Sequence changes in a minibinder against CarD

The target was the RNA polymerase-binding transcription factor CarD from Bacillota: MFQIGDKIFYPMHGGGIIESIEEKEMFGQKQLYYVVNIPHRNMQVMLPFDKTERLGMRPVVDPDKLDDVLSTFHNHGETELIMNDTQRQRANMSKMKTGDIYEEIAVIRDLLRIKNKRKLGMADKNMLDNVRQILISEVVLVKDIPHEQATNFLDEMFTVK

The starting binder was: SLAARLLAQRPEKTDAITDELMRSRGMAPRTPGTRVRARYRVIKVDPDDDDEWDLEELINVEDSNGQKNTLRMVVPLTPKTARVLAANL

The predicted pose of the binder on its target:
Amino acid sequence: MFQIGDKIFYPMHGGGIIESIEEKEMFGQKQLYYVVNIPHRNMQVMLPFDKTERLGMRPVVDPDKLDDVLSTFHNHGETELIMNDTQRQRANMSKMKTGDIYEEIAVIRDLLRIKNKRKLGMADKNMLDNVRQILISEVVLVKDIPHEQATNFLDEMFTVK
Amino acid sequence: SLAARLLAQRPEKTDAITDELMRSRGMAPRTPGTRVRARYRVIKVDPDDDDEWDLEELINVEDSNGQKNTLRMVVPLTPKTARVLAANL
């Protein structure tokens, strides 16, 4: 159960804040909805109370977990080097659907390692851009810092050595 | 199809939702210069369970000042409504 003002993460969309709780009548049925503001997308999302778990909605990670996740970025051995582009893109989409921040980091790491060796195709470039913005949006809420500061922080973290 | 008929019966609700979105986001009121694009999908939640359906409503709004916002609404379908929709899919 979430409350107004809670900082949440919505898989595939990013971090947001519960702005209000509203009752709506749809198809003759009254249901309660969380209204979530996702600022980096200029998006409002209405999520029914009884679907939040299935949709993977969660609180933003606490700061200690964020630090732990980010410390795994330079870990070797998580790259799936034998996949073709189509297989990799499908796997990355599946990882993003989990809403697991470790999986999001893994997607970014994989795509940046490929980018270091060759130019990314459009689908991979769009995925990298999207996942970066999703992660930045959660960092903004976890650390309570401006978007530009979160972007700079993560870009320094992501520098391949 | 029945899904198309059901979605056609919702223009007044789309207008009310759009007005609320624009108001809550500080956007200019709806005028002839306002652009609204709405998409609706009936989503099967579990391929093995015919009673698990959602309606996704995606409303993109650009006001006369060029300010853009999006509402994404997930509406759980009751088994009754889902069966009506499925009978025409």

All structures and all effects of sequence changes were inferred from computational predictions, not measured.

Trial 1. Within the starting binder, the first reference, V to W at position 45 and M to E at position 73 greatly decreased predicted affinity. Loop residue V45 had rested against target R54, and M73, in strand 3, against target M26, Y33 and M46. The variant could not be placed reliably. A charge among those largely nonpolar groups was probably costly, although the bulky tryptophan may also have contributed.

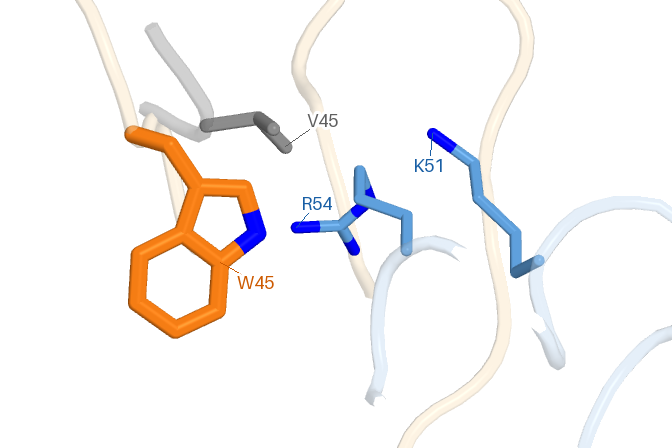
V to W at position 45, with the old side chain gray, the new one orange, and target K51 and R54 blue. The close-ups each come from a single predicted structure, whose polar contacts are dashed; a bond that most other predictions lack is treated as absent in the text.

Trial 2. Applied to the reference, E to D at position 52 was predicted to disfavor binding. This loop glutamate had formed a salt bridge with target K51. Aspartate kept the charge on a shorter side chain, but the modelled complex was too uncertain to show why that hurt.

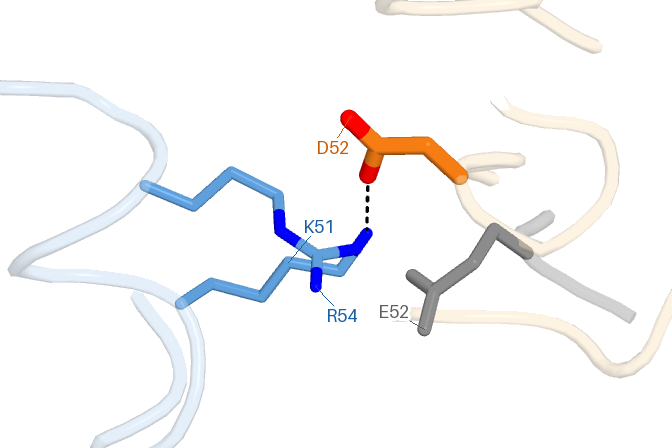
E to D at position 52, with target K51 and R54.

Trial 3. After L to M at position 71, the binder was expected to hold the target more loosely than the reference did. L71, in strand 3, had lain against target Q44 and M46. No dependable arrangement emerged with methionine, whose flexible, unbranched chain perhaps fitted that surface less well.

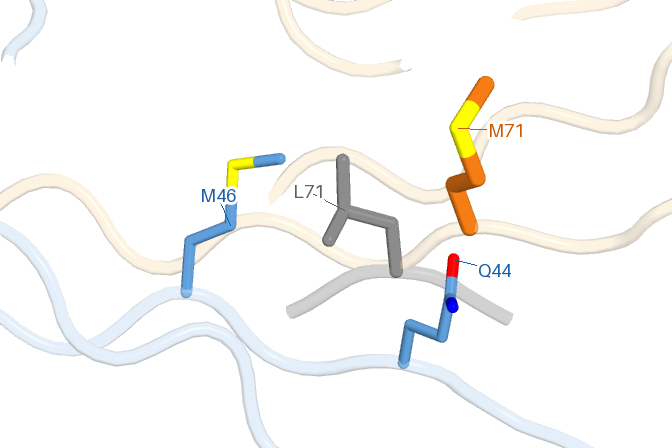
L to M at position 71, with target Q44 and M46.

Trial 4. When S to Y at position 24 and L to W at position 77 were introduced, the computed verdict was severe impairment. S24, in helix 1, had only grazed target Q44, while loop residue L77 had leaned on target F27. Either larger ring might have crowded the interface, but the new contacts were unresolved.

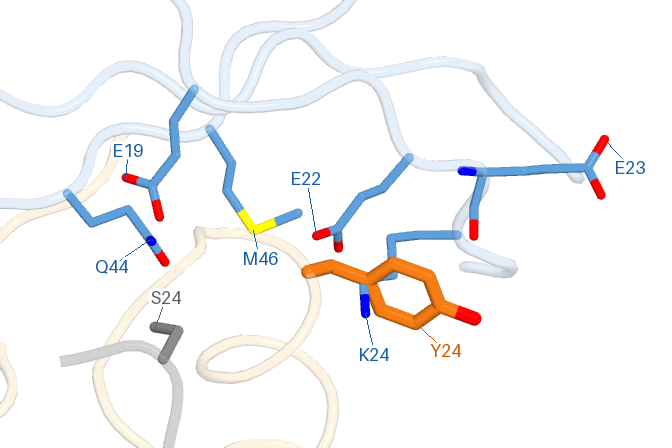
S to Y at position 24, with target residues including E22, K24 and Q44.

Trial 5. Swapped into the reference, E to F at position 57 and L to N at position 71 impaired predicted binding. E57, in strand 2, had lacked a steady partner, whereas L71 had covered target Q44 and M46. Losing leucine's nonpolar surface was a plausible cause, though the binder's placement was uncertain and neither substitution was tested alone.

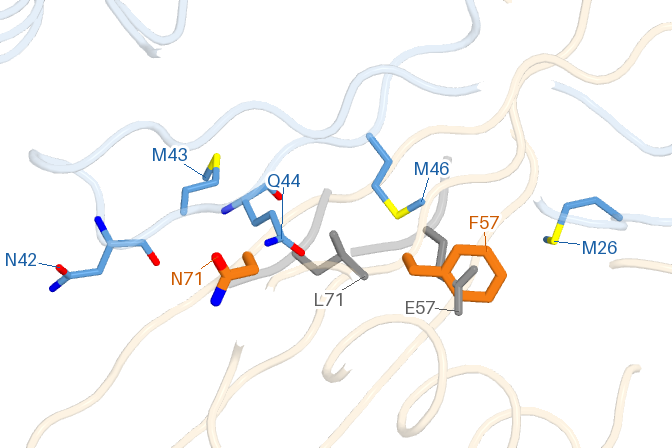
E to F at position 57 and L to N at position 71, with target residues including M26, Q44 and M46.

Trial 6. Here E to V at position 52 and R to F at position 72 were examined. Predicted binding was greatly enhanced, and this variant became the reference. V52 gave up the salt bridge to target K51. R72, in strand 3, had hydrogen-bonded to target Y10 and touched target H13 and V45; F72 packed against all three and kept the backbone hydrogen bonds to target Q44 and M46. Binder A3, R25 and V74 also gained contacts with target F27, M26 and L55, respectively. An uncharged ring probably suited the aromatic and aliphatic patch around target Y10, but the gain belonged to the pair of substitutions.

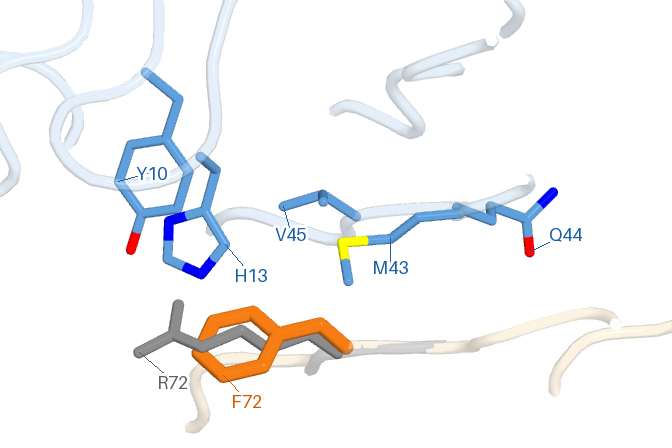
R to F at position 72, with target residues including Y10, H13 and V45.

Trial 7. Within the new reference, F to N at position 72 sharply decreased predicted affinity. Asparagine retained the backbone hydrogen bonds and touched target M43 and V45, but no longer reached target Y10 or H13. Binder R25, L71 and M73 also lost contacts with target M26, M46 and K24, respectively. Backbone pairing apparently could not make up for the missing ring.

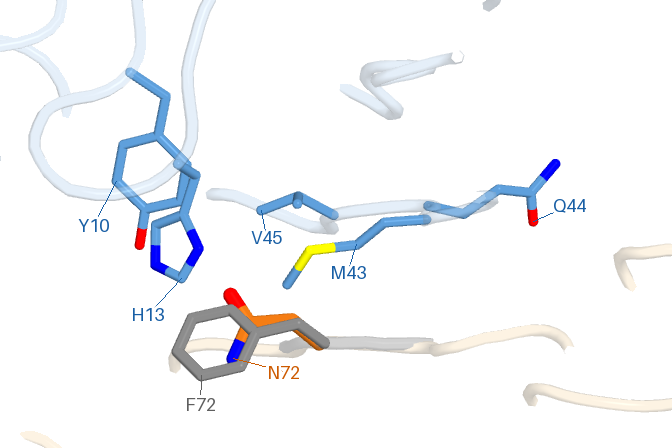
F to N at position 72, with target residues including Y10, H13, M43 and V45.

Trial 8. Applied together, R to W at position 25 and T to G at position 70 strongly disfavored binding in the prediction. R25, in helix 1, had lain against target M26 and M46. T70 had paired its backbone with target N42 and Q44 and touched target M43. Glycine may have loosened strand 3, or tryptophan may have fitted poorly; no reliable structure distinguished these possibilities.

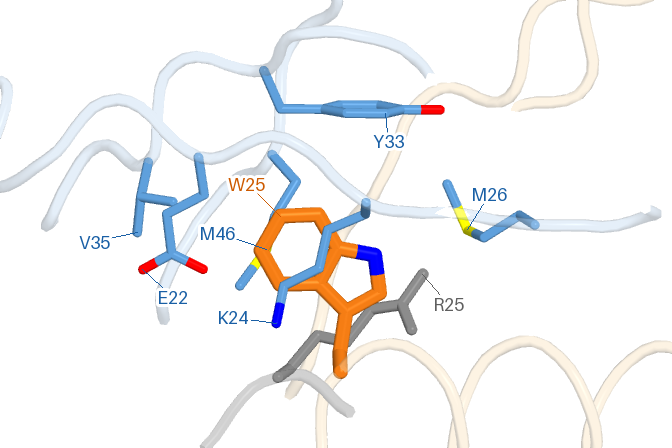
R to W at position 25, with target residues including M26, Y33 and M46.

Trial 9. After F to P at position 72 and V to S at position 75, the modelled hold on the target was far looser than the reference's. The binder had no well-defined placement. Proline lacked both the aromatic ring and the amide hydrogen used in strand pairing, while serine offered a small polar group where V75 had met target M26 and F27. Either could have been responsible.

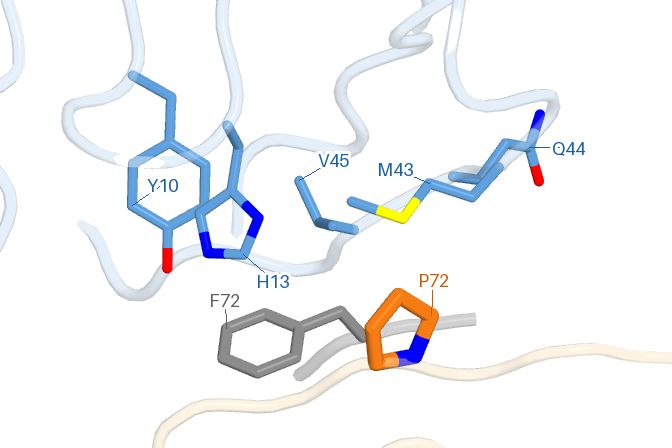
F to P at position 72, with target residues including Y10, H13 and Q44.

Trial 10. With L to I at position 55 introduced, the predicted result was a large impairment. L55, in strand 2, had contacted target F27; the contacts of isoleucine could not be established. Since the two side chains were equal in size and similarly nonpolar, the position of the branch seemed to matter, whether for the interface or for the binder's own fold.

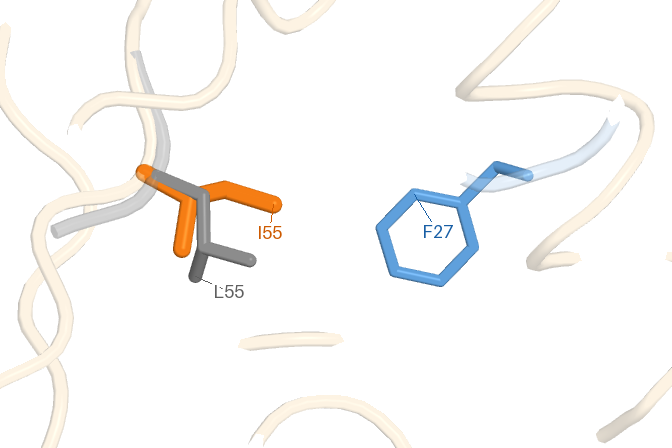
L to I at position 55, with target F27.

Trial 11. Placed in the reference, K to N at position 68 and M to Y at position 73 badly impaired computed binding. K68 had merely brushed target N42, whereas M73 had nestled among target K24, M26, Y33 and M46. A rigid tyrosine may not have fitted where methionine could bend, but the complex was uncertain and an effect of N68 could not be excluded.

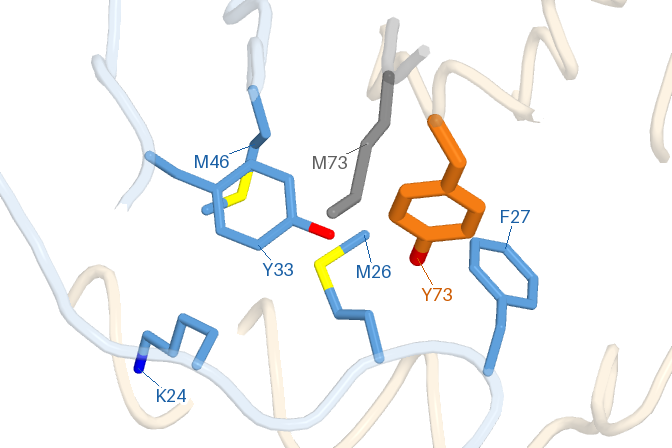
M to Y at position 73, with target K24, M26, F27, Y33 and M46.

Trial 12. This trial examined A to E at position 4 and M to R at position 73. Predicted binding was greatly diminished. A4, in helix 1, had made no lasting target contact, so suspicion fell on the charge that replaced methionine beside target M26, Y33 and M46. With paired substitutions and no trustworthy complex, this remained an inference.

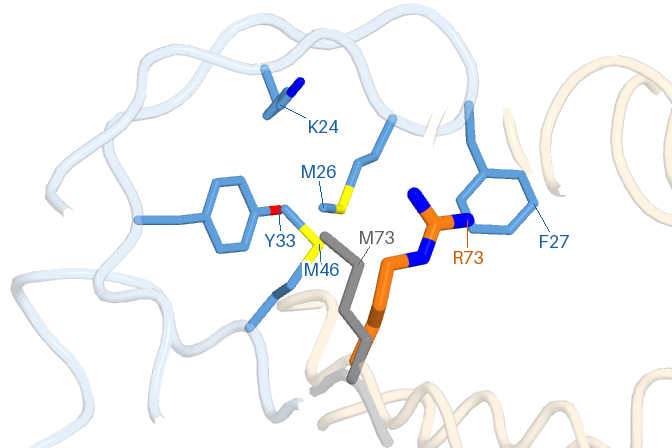
M to R at position 73, with target K24, M26, F27, Y33 and M46.

Trial 13. Within the binder, F to Y at position 72 and P to I at position 76 greatly lowered expected affinity. Tyrosine added a hydroxyl to the ring that had met target Y10, H13 and V45. Isoleucine replaced a rigid proline that had sat against target Q31, P48 and K51. The new geometry was unclear, and either change might have spoiled a close fit.

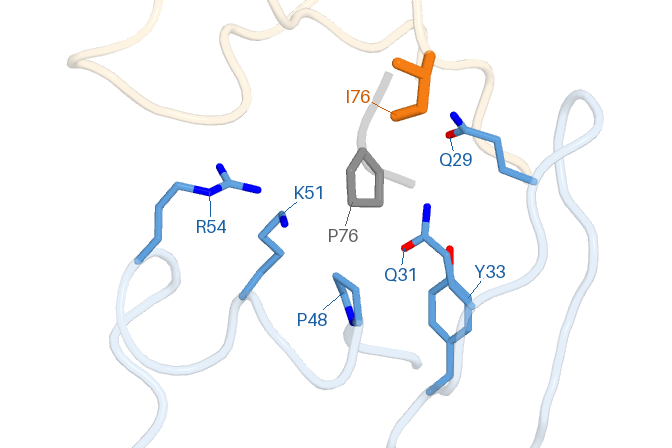
P to I at position 76, with target residues including Q31, P48 and K51.

Trial 14. Applied to the reference, Q to E at position 9 was predicted to favor binding, and it was carried forward. Neither residue at this helix 1 position touched the target consistently, and binder A3 and R25 lost contacts with target F27 and M46, respectively. The contacts did not explain the improvement.

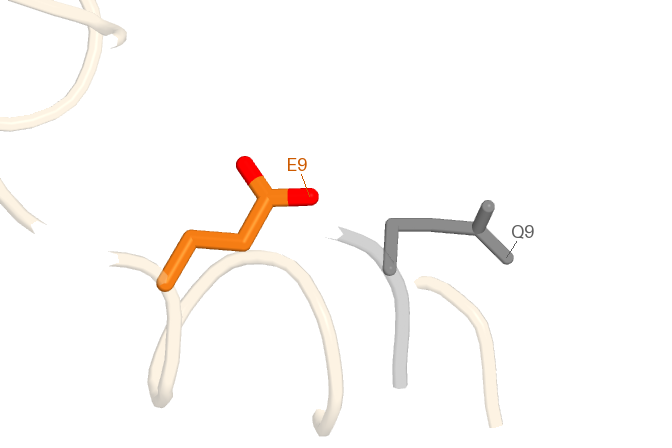
Q to E at position 9, with no target residue near enough to be drawn.

Trial 15. After D to L at position 54 and L to Y at position 71, the binder was predicted to hold on more loosely than the reference. Binder D54, in strand 2, had formed a salt bridge with target R54, whereas leucine only skimmed target L55. Y71 kept the contacts with target Q44 and M46, and binder D49 gained a salt bridge to target R54. That new bridge may have been an inadequate replacement, or tyrosine a poorer fit.

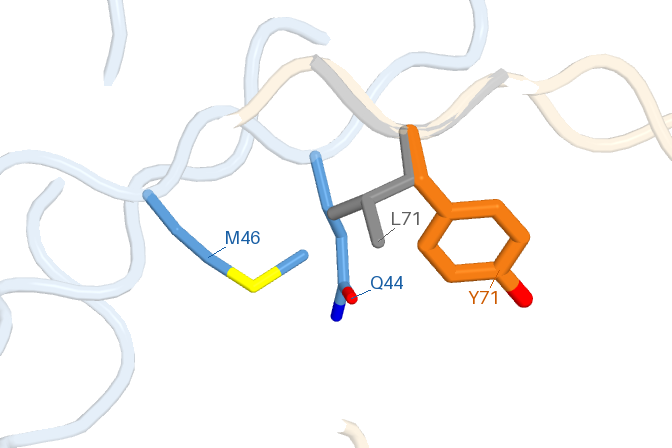
L to Y at position 71, with target Q44 and M46.

Trial 16. When R to L at position 10 was introduced, the computed verdict was a large improvement, and the substitution was kept. R10, in helix 1, had lacked a steady partner, but leucine settled against target F27. Binder E9 now also touched that residue and hydrogen-bonded to its backbone, and binder K13 bonded to the backbone of target E25, although binder R25 left target M26. Leucine probably helped seat the helix by covering the target's nonpolar ring.

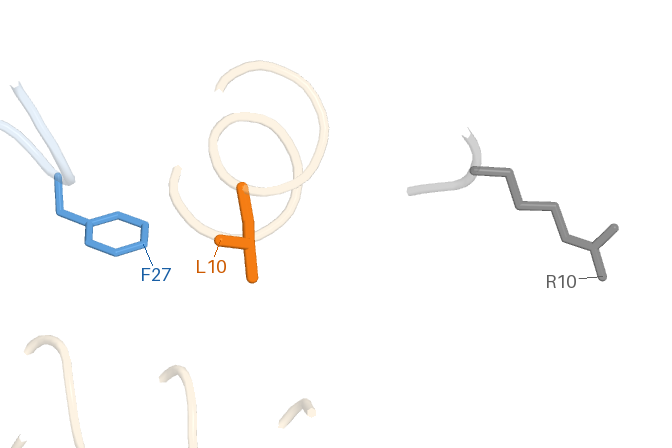
R to L at position 10, with target F27.

The best design carried E9, L10, V52 and F72, and was predicted to bind far better than the start, with a confidently modelled interface: SLAARLLAELPEKTDAITDELMRSRGMAPRTPGTRVRARYRVIKVDPDDDDVWDLEELINVEDSNGQKNTLFMVVPLTPKTARVLAANL

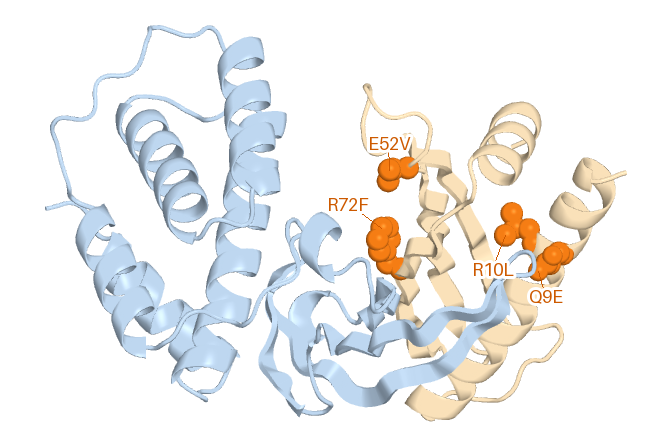
The final complex, with the target pale blue, the binder pale orange, and side chains differing from the start as orange spheres.

Overall, the predictions favored a binder strand whose backbone at positions 70, 72 and 74 paired with target N42, Q44 and M46. Along it, they preferred nonpolar side chains: leucine at 71, phenylalanine at 72 against target Y10, H13 and V45, and flexible methionine at 73 among target M26, Y33 and M46. They also favored surrounding target F27 with aliphatic groups, supplied by binder L6, L10, L55, V75, L77 and L85. Glutamate was preferred to glutamine at binder position 9, and binder E20, R25 and D54 formed salt bridges with target K24, E19 and R54, respectively.

The clearest binder substitutions to avoid, each tested alone, were asparagine at 72, isoleucine at 55, methionine at 71 and aspartate at 52, so even conservative changes could carry a predicted cost. Charge or a ring at 73, glycine at 70 and proline at 72 also appeared unfavorable, although each was tested only alongside another substitution.